# Nanobody mutations against a RelE/StbE toxin

The target is a bacterial mRNA interferase toxin of the RelE/StbE family. At this site, hydrophobic and aromatic side chains from helices and a strand lie among lysines and amides, so a binder must cover greasy surface without stranding polar groups. All structures and binding effects here are computed rather than measured, and may be mistaken.

Target sequence: MLKLSYTSQFKRDYKRYEHNKTVVDALQEALNKLITEIPLPAKYKDHQLKGNLNNCRECHLTPDVLLLYRIQDEVLILVRIGTHSNLFN

Starting nanobody (VHH): QVQLVESGGGLVQAGGSLRLSCAASGNIPIIYEMGWYRQTPGSQRELVATIQGVAFEGAGNTNYVDSVKGRFTISGDNAKNTVYLQMSSLKPEDTAVYYCNLVNLLSTDEDEGNYWGQGTQVTVSS

Modelled complex:
């Protein structure tokens, strides 16, 4: 089981979504799978990012809202949450 | 907006066992840490054990103070929003009021997201 960590930017990003039940429920399911190292269901479209973010992965909590995360040294690190334009603009 | 209710305390002889329960209700955050602290009269509350994330399907990461390692076990039950402290090989120095604590790890305010129960007495007789 991985340890959980998160960035200060993730905490700020999350505040926008904390009352969005659809996003929160998807995030909870994703975290439960990721922390126990069970593959995410296909609907999350989980994949590794390229380039300077190549140690990060991305999954879709909803069609519009993404979770950026990294697994390093037995730690699941939540990096960002937001829309594609918010994260990559 | 989280209420914590402890139960399971009581009087037990040295070498005995007790199981404490802490049921959480209200607006429980998705990323949190729960724990048990204890306090004797005239002393500060001391950490006993913590467990990260009852909202996760499996047991989260746990930590223990050295004096209870191998004797106490913290665990959680997601279906009941409850954490447990299984105490074994109890010693008179374990006598204290035990408090349940929940911390919302995603709170941005230092004073928010930190909740305490009212405590349960554990008394270990020699």
């Amino acid at each position: 089981m991985l340890k959980l960590s998160y960035t200060s930017q993730f905490k700020r990003d999350y505040k926008r979504y904390e009352h969005n039940k659809t996003v929160v429920d998807a995030l909870q399911e994703a975290l439960n799978k990721l922390i126990t190292e069970i593959p995410l269901p296909a609907k999350y479209k989980d994949h590794q990012l390229k380039g300077n973010l190549n140690n990060c992965r991305e999954c879709h909590l909803t069609p519009d809202v993404l979770l950026l995360y990294r697994i390093q040294d037995e730690v699941l690190i939540l990096v960002r949450i937001g829309t594609h334009s918010n994260l990559f603009n | 907006q989280v209420q914590l209710v402890e139960s399971g305390g009581g009087l037990v002889q040295a070498g005995g066992s007790l199981r404490l329960s802490c049921a959480a209700s209200g607006n429980i955050p998705i990323i949190y840490e729960m724990g048990w602290y204890r306090q004797t009269p005239g002393s500060q509350r001391e950490l006993v054990a913590t467990i990260q994330g009852v909202a996760f399907e499996g047991a989260g990461n746990t930590n223990y103070v050295d004096s209870v390692k191998g004797r106490f076990t913290i665990s959680g039950d997601n279906a009941k929003n409850t954490v447990y402290l299984q105490m074994s090989s109890l010693k008179p120095e374990d006598t204290a009021v035990y408090y349940c604590n929940l911390v919302n790890l995603l709170s941005t305010d230092e004073d928010e997201g930190n909740y305490w129960g009212q405590g349960t007495q554990v008394t270990v007789s020699s």

Numbering is sequential along each chain rather than by an antibody scheme. In the starting model, the binder's CDR1 sets Ile30 against target Tyr14 and Leu27, and Ile31 against target Leu4 and Leu31. CDR2 reaches target Asn32, and CDR3 lies along target Tyr6, Phe10, Lys11 and Tyr14. Every mutation is in the binder, and each mutant is made from and compared with the best design so far, the incumbent.

## 1. p.Leu105Phe and p.Leu106Ile

According to the structural model, p.Leu105Phe with p.Leu106Ile greatly decreases binding, leaving no reliable pose. In the incumbent's CDR3, Leu105 rests on target Tyr6 and hydrogen-bonds to it through the backbone, while Leu106 nestles against target Tyr6, Phe10 and Tyr14. Both replacements are hydrophobic, which suggests a problem of shape, though neither can be singled out.

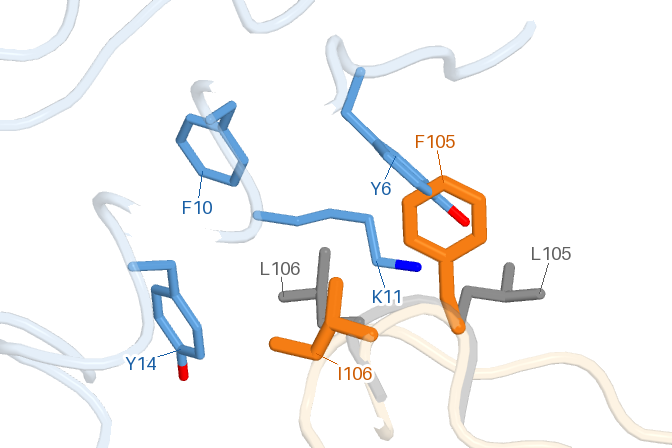
Mutations p.Leu105Phe and p.Leu106Ile overlaid on the incumbent's pose, with old side chains gray, new ones orange and target Tyr6, Phe10, Lys11 and Tyr14 blue. The close-ups each come from a single predicted structure, whose polar contacts are dashed; a bond that most other predictions lack is treated as absent in the text.

## 2. p.Leu106Phe

Following p.Leu106Phe, predicted binding is sharply reduced, and the model cannot place the binder with confidence. An aromatic ring might seem a natural partner for the target's Tyr6, Phe10 and Tyr14, but leucine's smaller, more flexible side chain probably fits among them better.

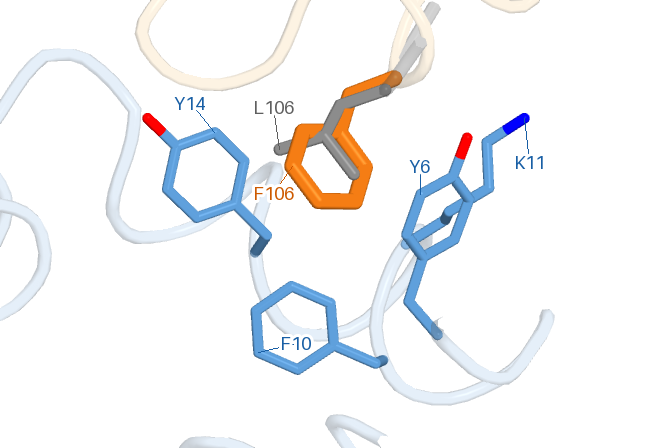
Mutation p.Leu106Phe overlaid on the incumbent's pose, with target Tyr6, Phe10, Lys11 and Tyr14.

## 3. p.Gly58Ser

The p.Gly58Ser variant shows better predicted binding and becomes the incumbent. Serine, like the glycine before it, only grazes target Met1. The gains are next door in CDR2, where Phe56 now meets target Gln28 and Glu57 meets target Thr36. Replacing a flexible glycine may favor a more useful loop shape.

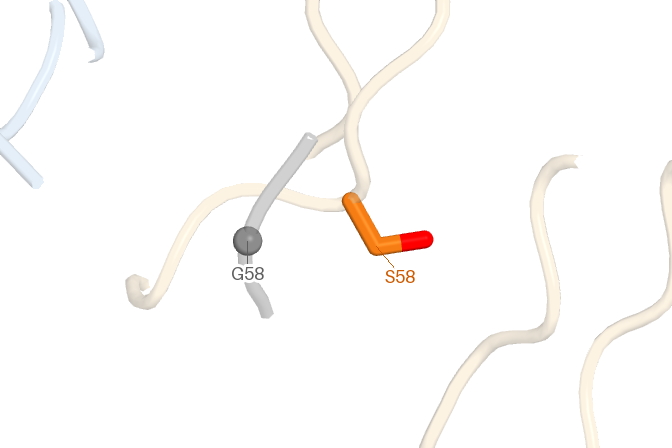
Mutation p.Gly58Ser with the old binder overlaid on the new pose, and no target residue near enough to draw.

## 4. p.Glu57Lys, p.Ser58Ala and p.Leu106Thr

In the model, combining p.Glu57Lys, p.Ser58Ala and p.Leu106Thr severely decreases binding, and no dependable pose emerges. The mutant reverses a charge beside target Met1 and Thr36, removes a peripheral hydroxyl, and offers the target's aromatic cluster a short, polar threonine. Losing Leu106 is a plausible cause, but it is not isolated here.

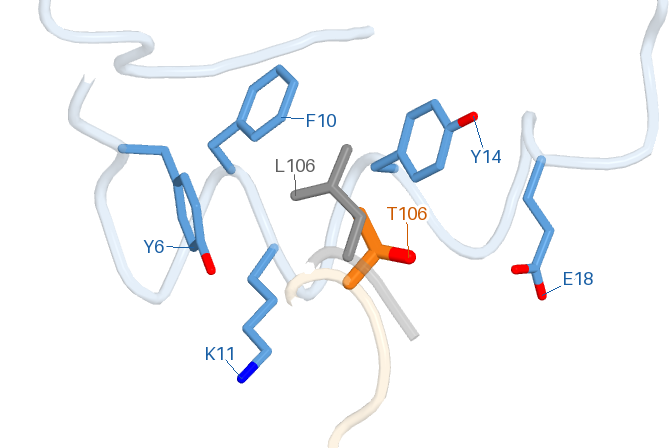
Mutation p.Leu106Thr with target Tyr6, Phe10, Lys11 and Tyr14.

## 5. p.Ile31Val, p.Phe56Val and p.Leu106Ser

After p.Ile31Val, p.Phe56Val and p.Leu106Ser, computed binding is heavily reduced, with no credible placement. All three shrink a contacting side chain: Ile31 against target Leu4 and Leu31, Phe56 against target Gln28, and Leu106 against the aromatic cluster. Too little hydrophobic surface may remain to hold the complex together.

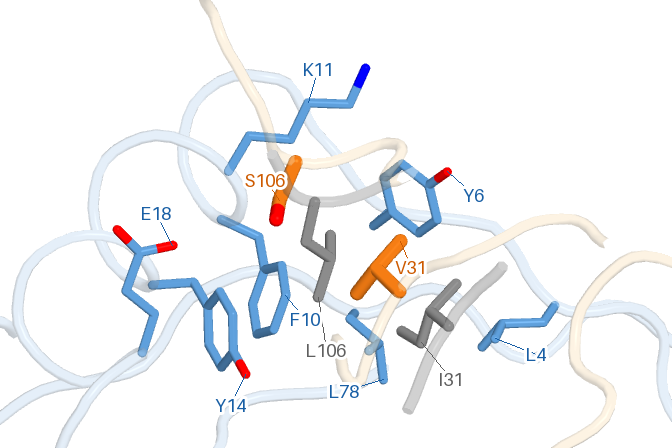
Mutations p.Leu106Ser and p.Ile31Val with target Leu4, Tyr6, Phe10, Tyr14 and Leu78.

## 6. p.Ile31Asn

The p.Ile31Asn variant shows far poorer modelled binding and has no trustworthy pose. Asparagine is close to isoleucine in size, but the side chains of target Leu4 and Leu31 offer its amide no hydrogen bonds. This single change suggests that the CDR1 position needs a nonpolar residue.

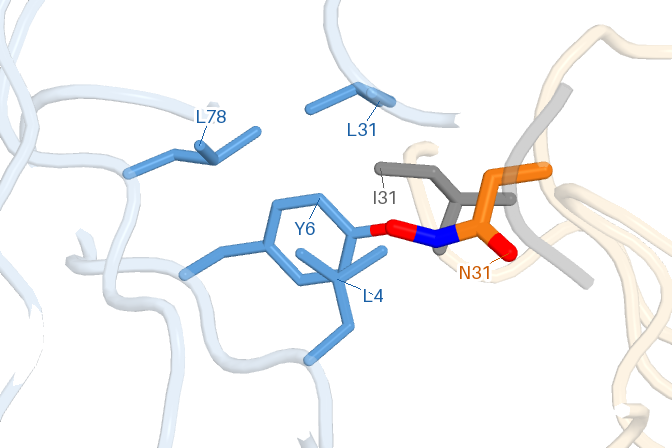
Mutation p.Ile31Asn with target Leu4, Tyr6, Leu31 and Leu78.

## 7. p.Ala59Lys and p.Ser107Tyr

According to the model, p.Ala59Lys with p.Ser107Tyr strongly decreases binding, and the pose becomes uncertain. In the incumbent, Ala59 in CDR2 only brushes target Met1, and Ser107 in CDR3 only brushes target Lys11. Such light contacts do not explain the loss, although both replacements are much bulkier and may lack room.

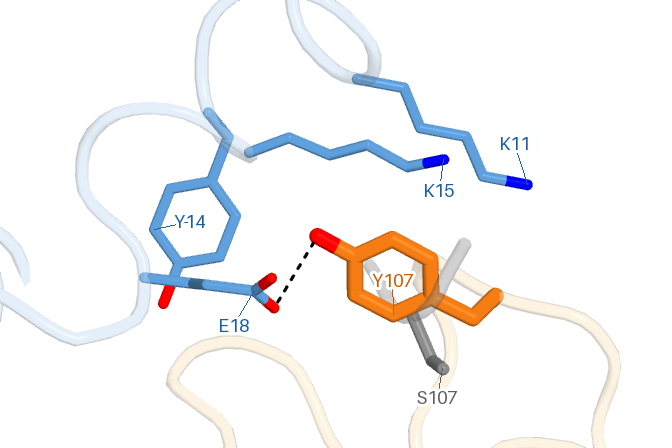
Mutation p.Ser107Tyr with target Lys11, Tyr14, Lys15 and Glu18.

## 8. p.Ile30Val, p.Phe56Gly and p.Glu57Arg

Following p.Ile30Val, p.Phe56Gly and p.Glu57Arg, predicted binding is enhanced, and all three carry forward. Val30 keeps target Leu27 and Gln28 but gives up Tyr14, and Gly56 hardly reaches target Gln28. Arg57 retains glutamate's contacts with target Met1 and Thr36, adds Ile35 and Asn32, and hydrogen-bonds to Asn32. Its long chain and donor-rich tip suit this mixed helical surface, though the credit belongs to the trio.

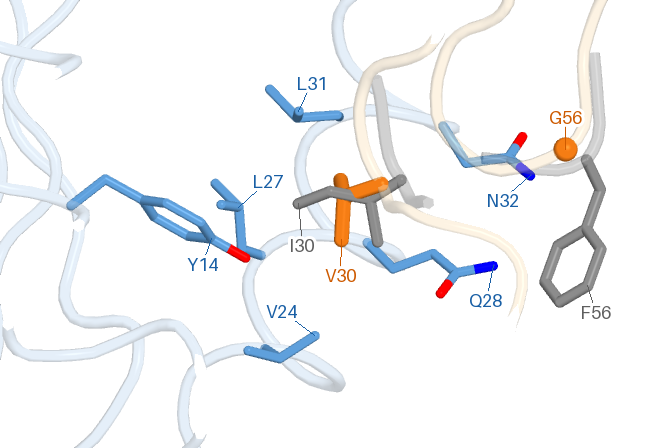
Mutations p.Ile30Val and p.Phe56Gly with target Tyr14, Leu27, Gln28 and Asn32.

## 9. p.Val30Glu and p.Ser107Asp

The variant with p.Val30Glu and p.Ser107Asp shows much poorer predicted binding, without a convincing pose. Aspartate could in principle pair with target Lys11, which Ser107 skims. Glutamate, however, brings a charge to where Val30 lies against target Leu27 and Gln28, and shedding water there is probably costly. Either mutation could be responsible.

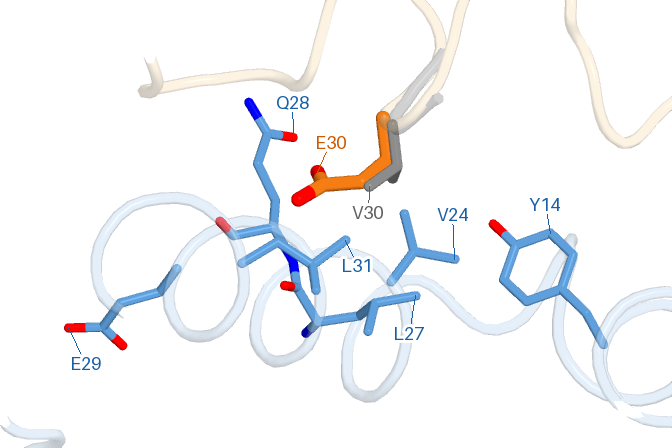
Mutation p.Val30Glu overlaid on the incumbent's pose, with target Tyr14, Val24, Leu27 and Gln28.

## 10. p.Arg57Leu and p.Leu105Phe

The structural model has p.Arg57Leu with p.Leu105Phe decreasing binding by a wide margin. Leu57 loses the hydrogen bond to target Asn32 and scarcely touches the surface that arginine covered. Phe105 rests on target Tyr6 and keeps the backbone bond to it, but loses the one to Lys11. Other contacts shift both ways. The loss of arginine's reach is a likely contributor.

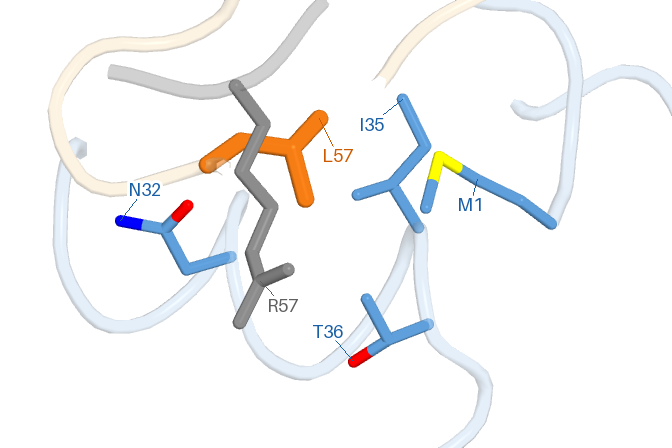
Mutation p.Arg57Leu with target Met1, Asn32, Ile35 and Thr36.

## 11. p.Gln52Ile and p.Ala55His

Following p.Gln52Ile and p.Ala55His in CDR2, computed binding is greatly enhanced, making this mutant the incumbent. Ile52 settles against target Leu4, a hydrophobic match that glutamine hardly touched. His55 gives up alanine's contacts with target Leu31 and Asn32, but leans on Gln28 and hydrogen-bonds to it.

Binder Ile31 leaves target Tyr6 and binder Val54 leaves target Leu4, while the framework gains contacts. Gly60 forms a backbone-to-backbone hydrogen bond with target Leu2, and Asn61 meets target Lys3 and bonds to the Leu4 backbone. The pair may help by seating the binder along this strand edge.

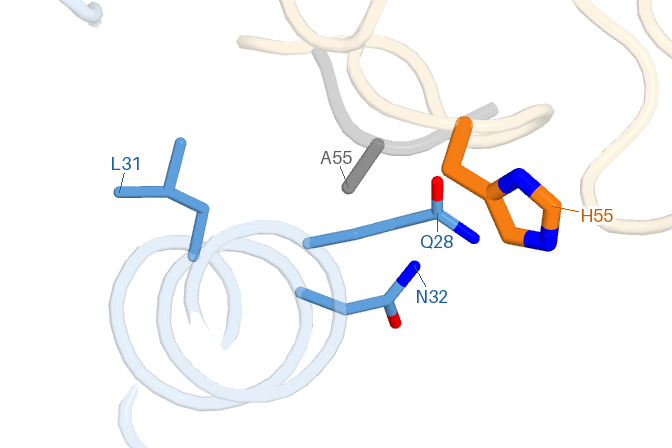
Mutation p.Ala55His with target Gln28, Leu31 and Asn32.

## 12. p.Ser58Asp

The p.Ser58Asp variant shows poorer predicted binding and is dropped. Both side chains make only glancing contact with target Met1 and Ile35, so the contacts leave the result unexplained. A carboxylate may be unwelcome near these nonpolar residues, or may disturb the loop.

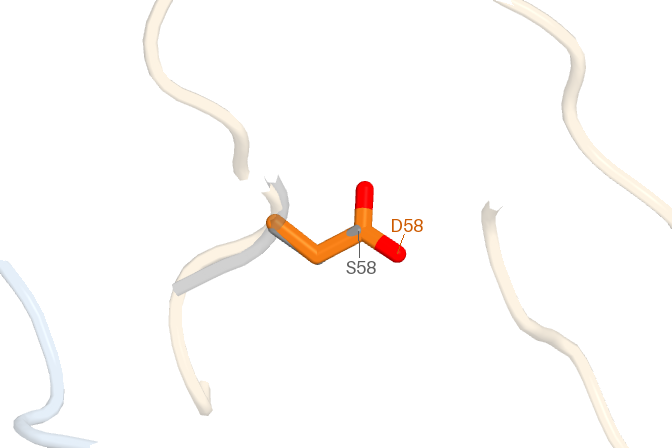
Mutation p.Ser58Asp, with no target residue near enough to draw.

## 13. p.Val30Pro, p.Val54Ile and p.Arg57Lys

According to the model, p.Val30Pro, p.Val54Ile and p.Arg57Lys together greatly decrease binding. Pro30 keeps target Gln28 but loses Leu27. Ile54 adds target Leu4 to valine's Leu31 and Ile35, while binder Asn61 stops packing on Leu4. Lys57 preserves the charge yet loses target Met1 and the hydrogen bond to Asn32, suggesting that charge alone cannot replace arginine.

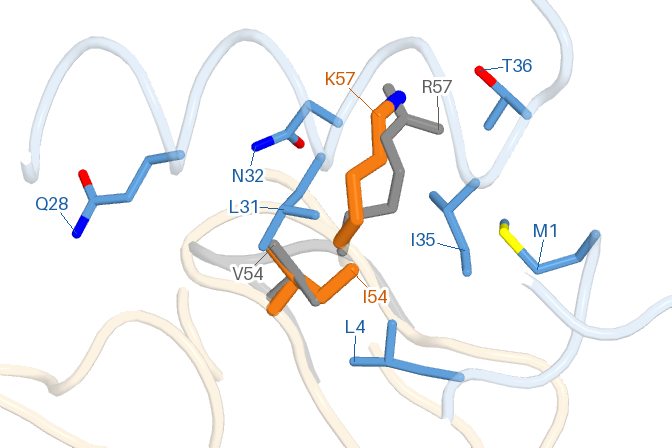
Mutations p.Val54Ile and p.Arg57Lys with target Met1, Leu4, Leu31, Asn32, Ile35 and Thr36.

## 14. p.Val30Leu

Following p.Val30Leu, predicted binding is essentially unaltered, so Val30 stays. Leucine keeps target Leu27 and Gln28 and extends to Tyr14. Elsewhere, binder His55 gains a backbone bond to target Gln28, and binder Ala59 meets target Ile35. Position 30 seems tolerant of aliphatic size, with the added contacts bringing no net benefit.

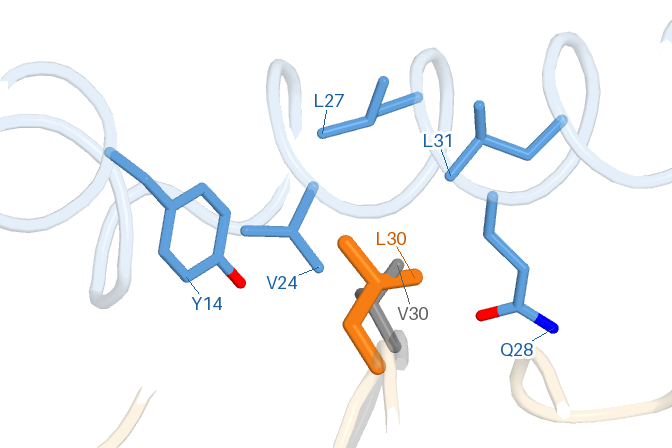
Mutation p.Val30Leu with target Tyr14, Val24, Leu27 and Gln28.

## 15. p.Val30Lys and p.Arg57Lys

The variant with p.Val30Lys and p.Arg57Lys shows far poorer computed binding and cannot be placed reliably. It puts a charge where valine met target Leu27 and removes the arginine that bonded to target Asn32. Both signs of charge at position 30 have now accompanied large predicted losses, though always alongside another mutation.

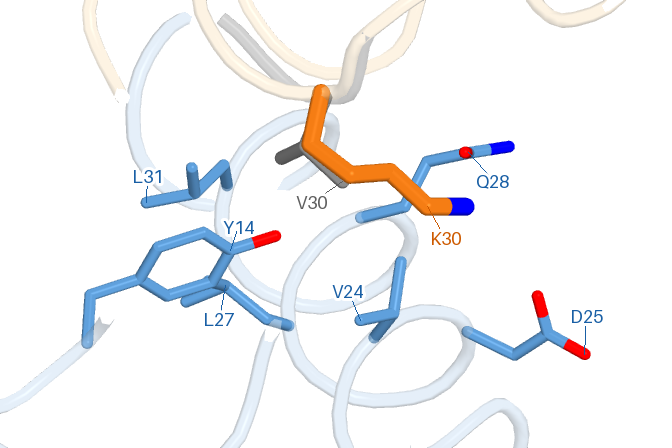
Mutation p.Val30Lys overlaid on the incumbent's pose, with target Tyr14, Val24, Asp25, Leu27 and Gln28.

## 16. p.Ser58Phe and p.Leu105Lys

In the structural model, p.Ser58Phe with p.Leu105Lys leaves binding about the same, and neither is kept. Even phenylalanine at 58 only skims target Met1 and Ile35. Lys105 loses the backbone bond to target Lys11 but still lies on and bonds to Tyr6, which binder Ile31 also regains. Position 105 may tolerate lysine because its hydrocarbon stem can stand in for leucine, while the Tyr6 bond needs only backbone.

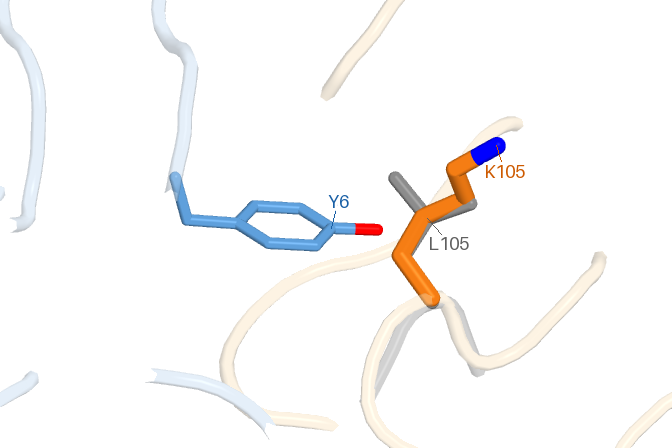
Mutation p.Leu105Lys with target Tyr6.

## 17. p.Val54Ile and p.His55Gly

After p.Val54Ile and p.His55Gly, modelled binding is practically unaltered, and the incumbent stands. Ile54 adds contact with target Leu4 and a backbone bond to Asn32, while binder Asn61 again loses its packing on Leu4. Gly55 lacks histidine's ring but bonds to target Gln28 through its backbone. Either histidine is dispensable or the isoleucine compensates for it.

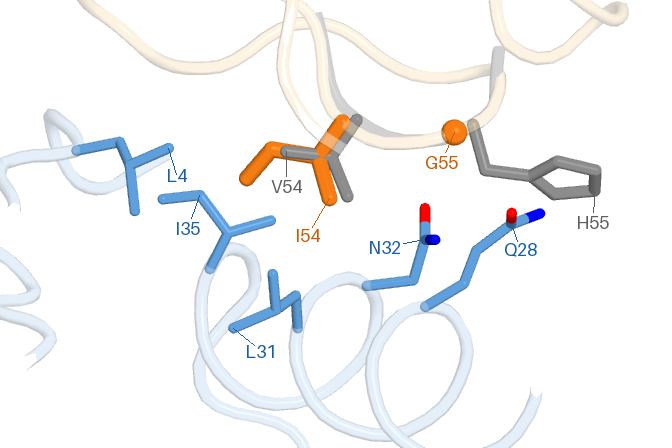
Mutations p.Val54Ile and p.His55Gly with target Leu4, Gln28, Leu31, Asn32 and Ile35.

## The resulting design

The best design is mutant 11, which carries p.Ile30Val, p.Gln52Ile, p.Ala55His, p.Phe56Gly, p.Glu57Arg and p.Gly58Ser. It is predicted to bind far better than the start, and its interface is modelled with confidence.

Final sequence: QVQLVESGGGLVQAGGSLRLSCAASGNIPVIYEMGWYRQTPGSQRELVATIIGVHGRSAGNTNYVDSVKGRFTISGDNAKNTVYLQMSSLKPEDTAVYYCNLVNLLSTDEDEGNYWGQGTQVTVSS

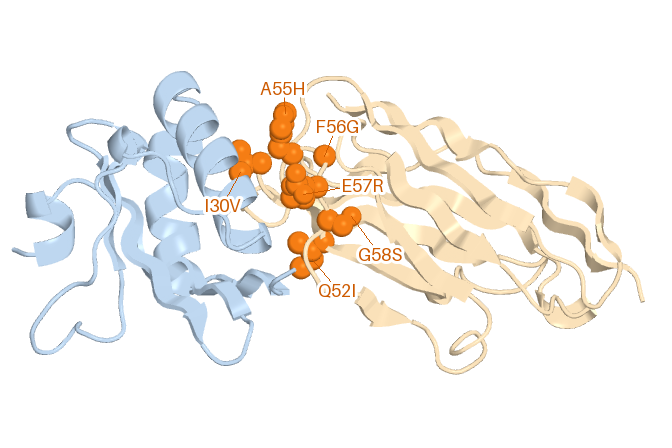
The whole final complex, with the target pale blue, the binder pale orange and side chains that differ from the start as orange spheres.

## What this target wants from a binder

The predictions favor a well-fitted aliphatic core: binder Leu106 among target Tyr6, Phe10 and Tyr14, Ile31 against target Leu4 and Leu31, Ile52 on target Leu4, and valine or leucine at 30 beside target Leu27. Valine at 54, or possibly isoleucine, covers target Leu31 and Ile35.

Around that core, they favor hydrogen bonds from binder Arg57 to target Asn32, from position 55 to target Gln28, from the backbone of 105 to target Tyr6, and from framework Gly60 and Asn61 to the backbone of target Leu2 and Leu4. Serine at 58 is preferred to glycine or aspartate.

The clearest changes to avoid are phenylalanine at 106 and asparagine at 31, each predicted to be very damaging alone. Combined mutants also argue, less firmly, against other replacements of Leu106 or Arg57, charge or proline at 30, and bulk or charge at 59 and 107.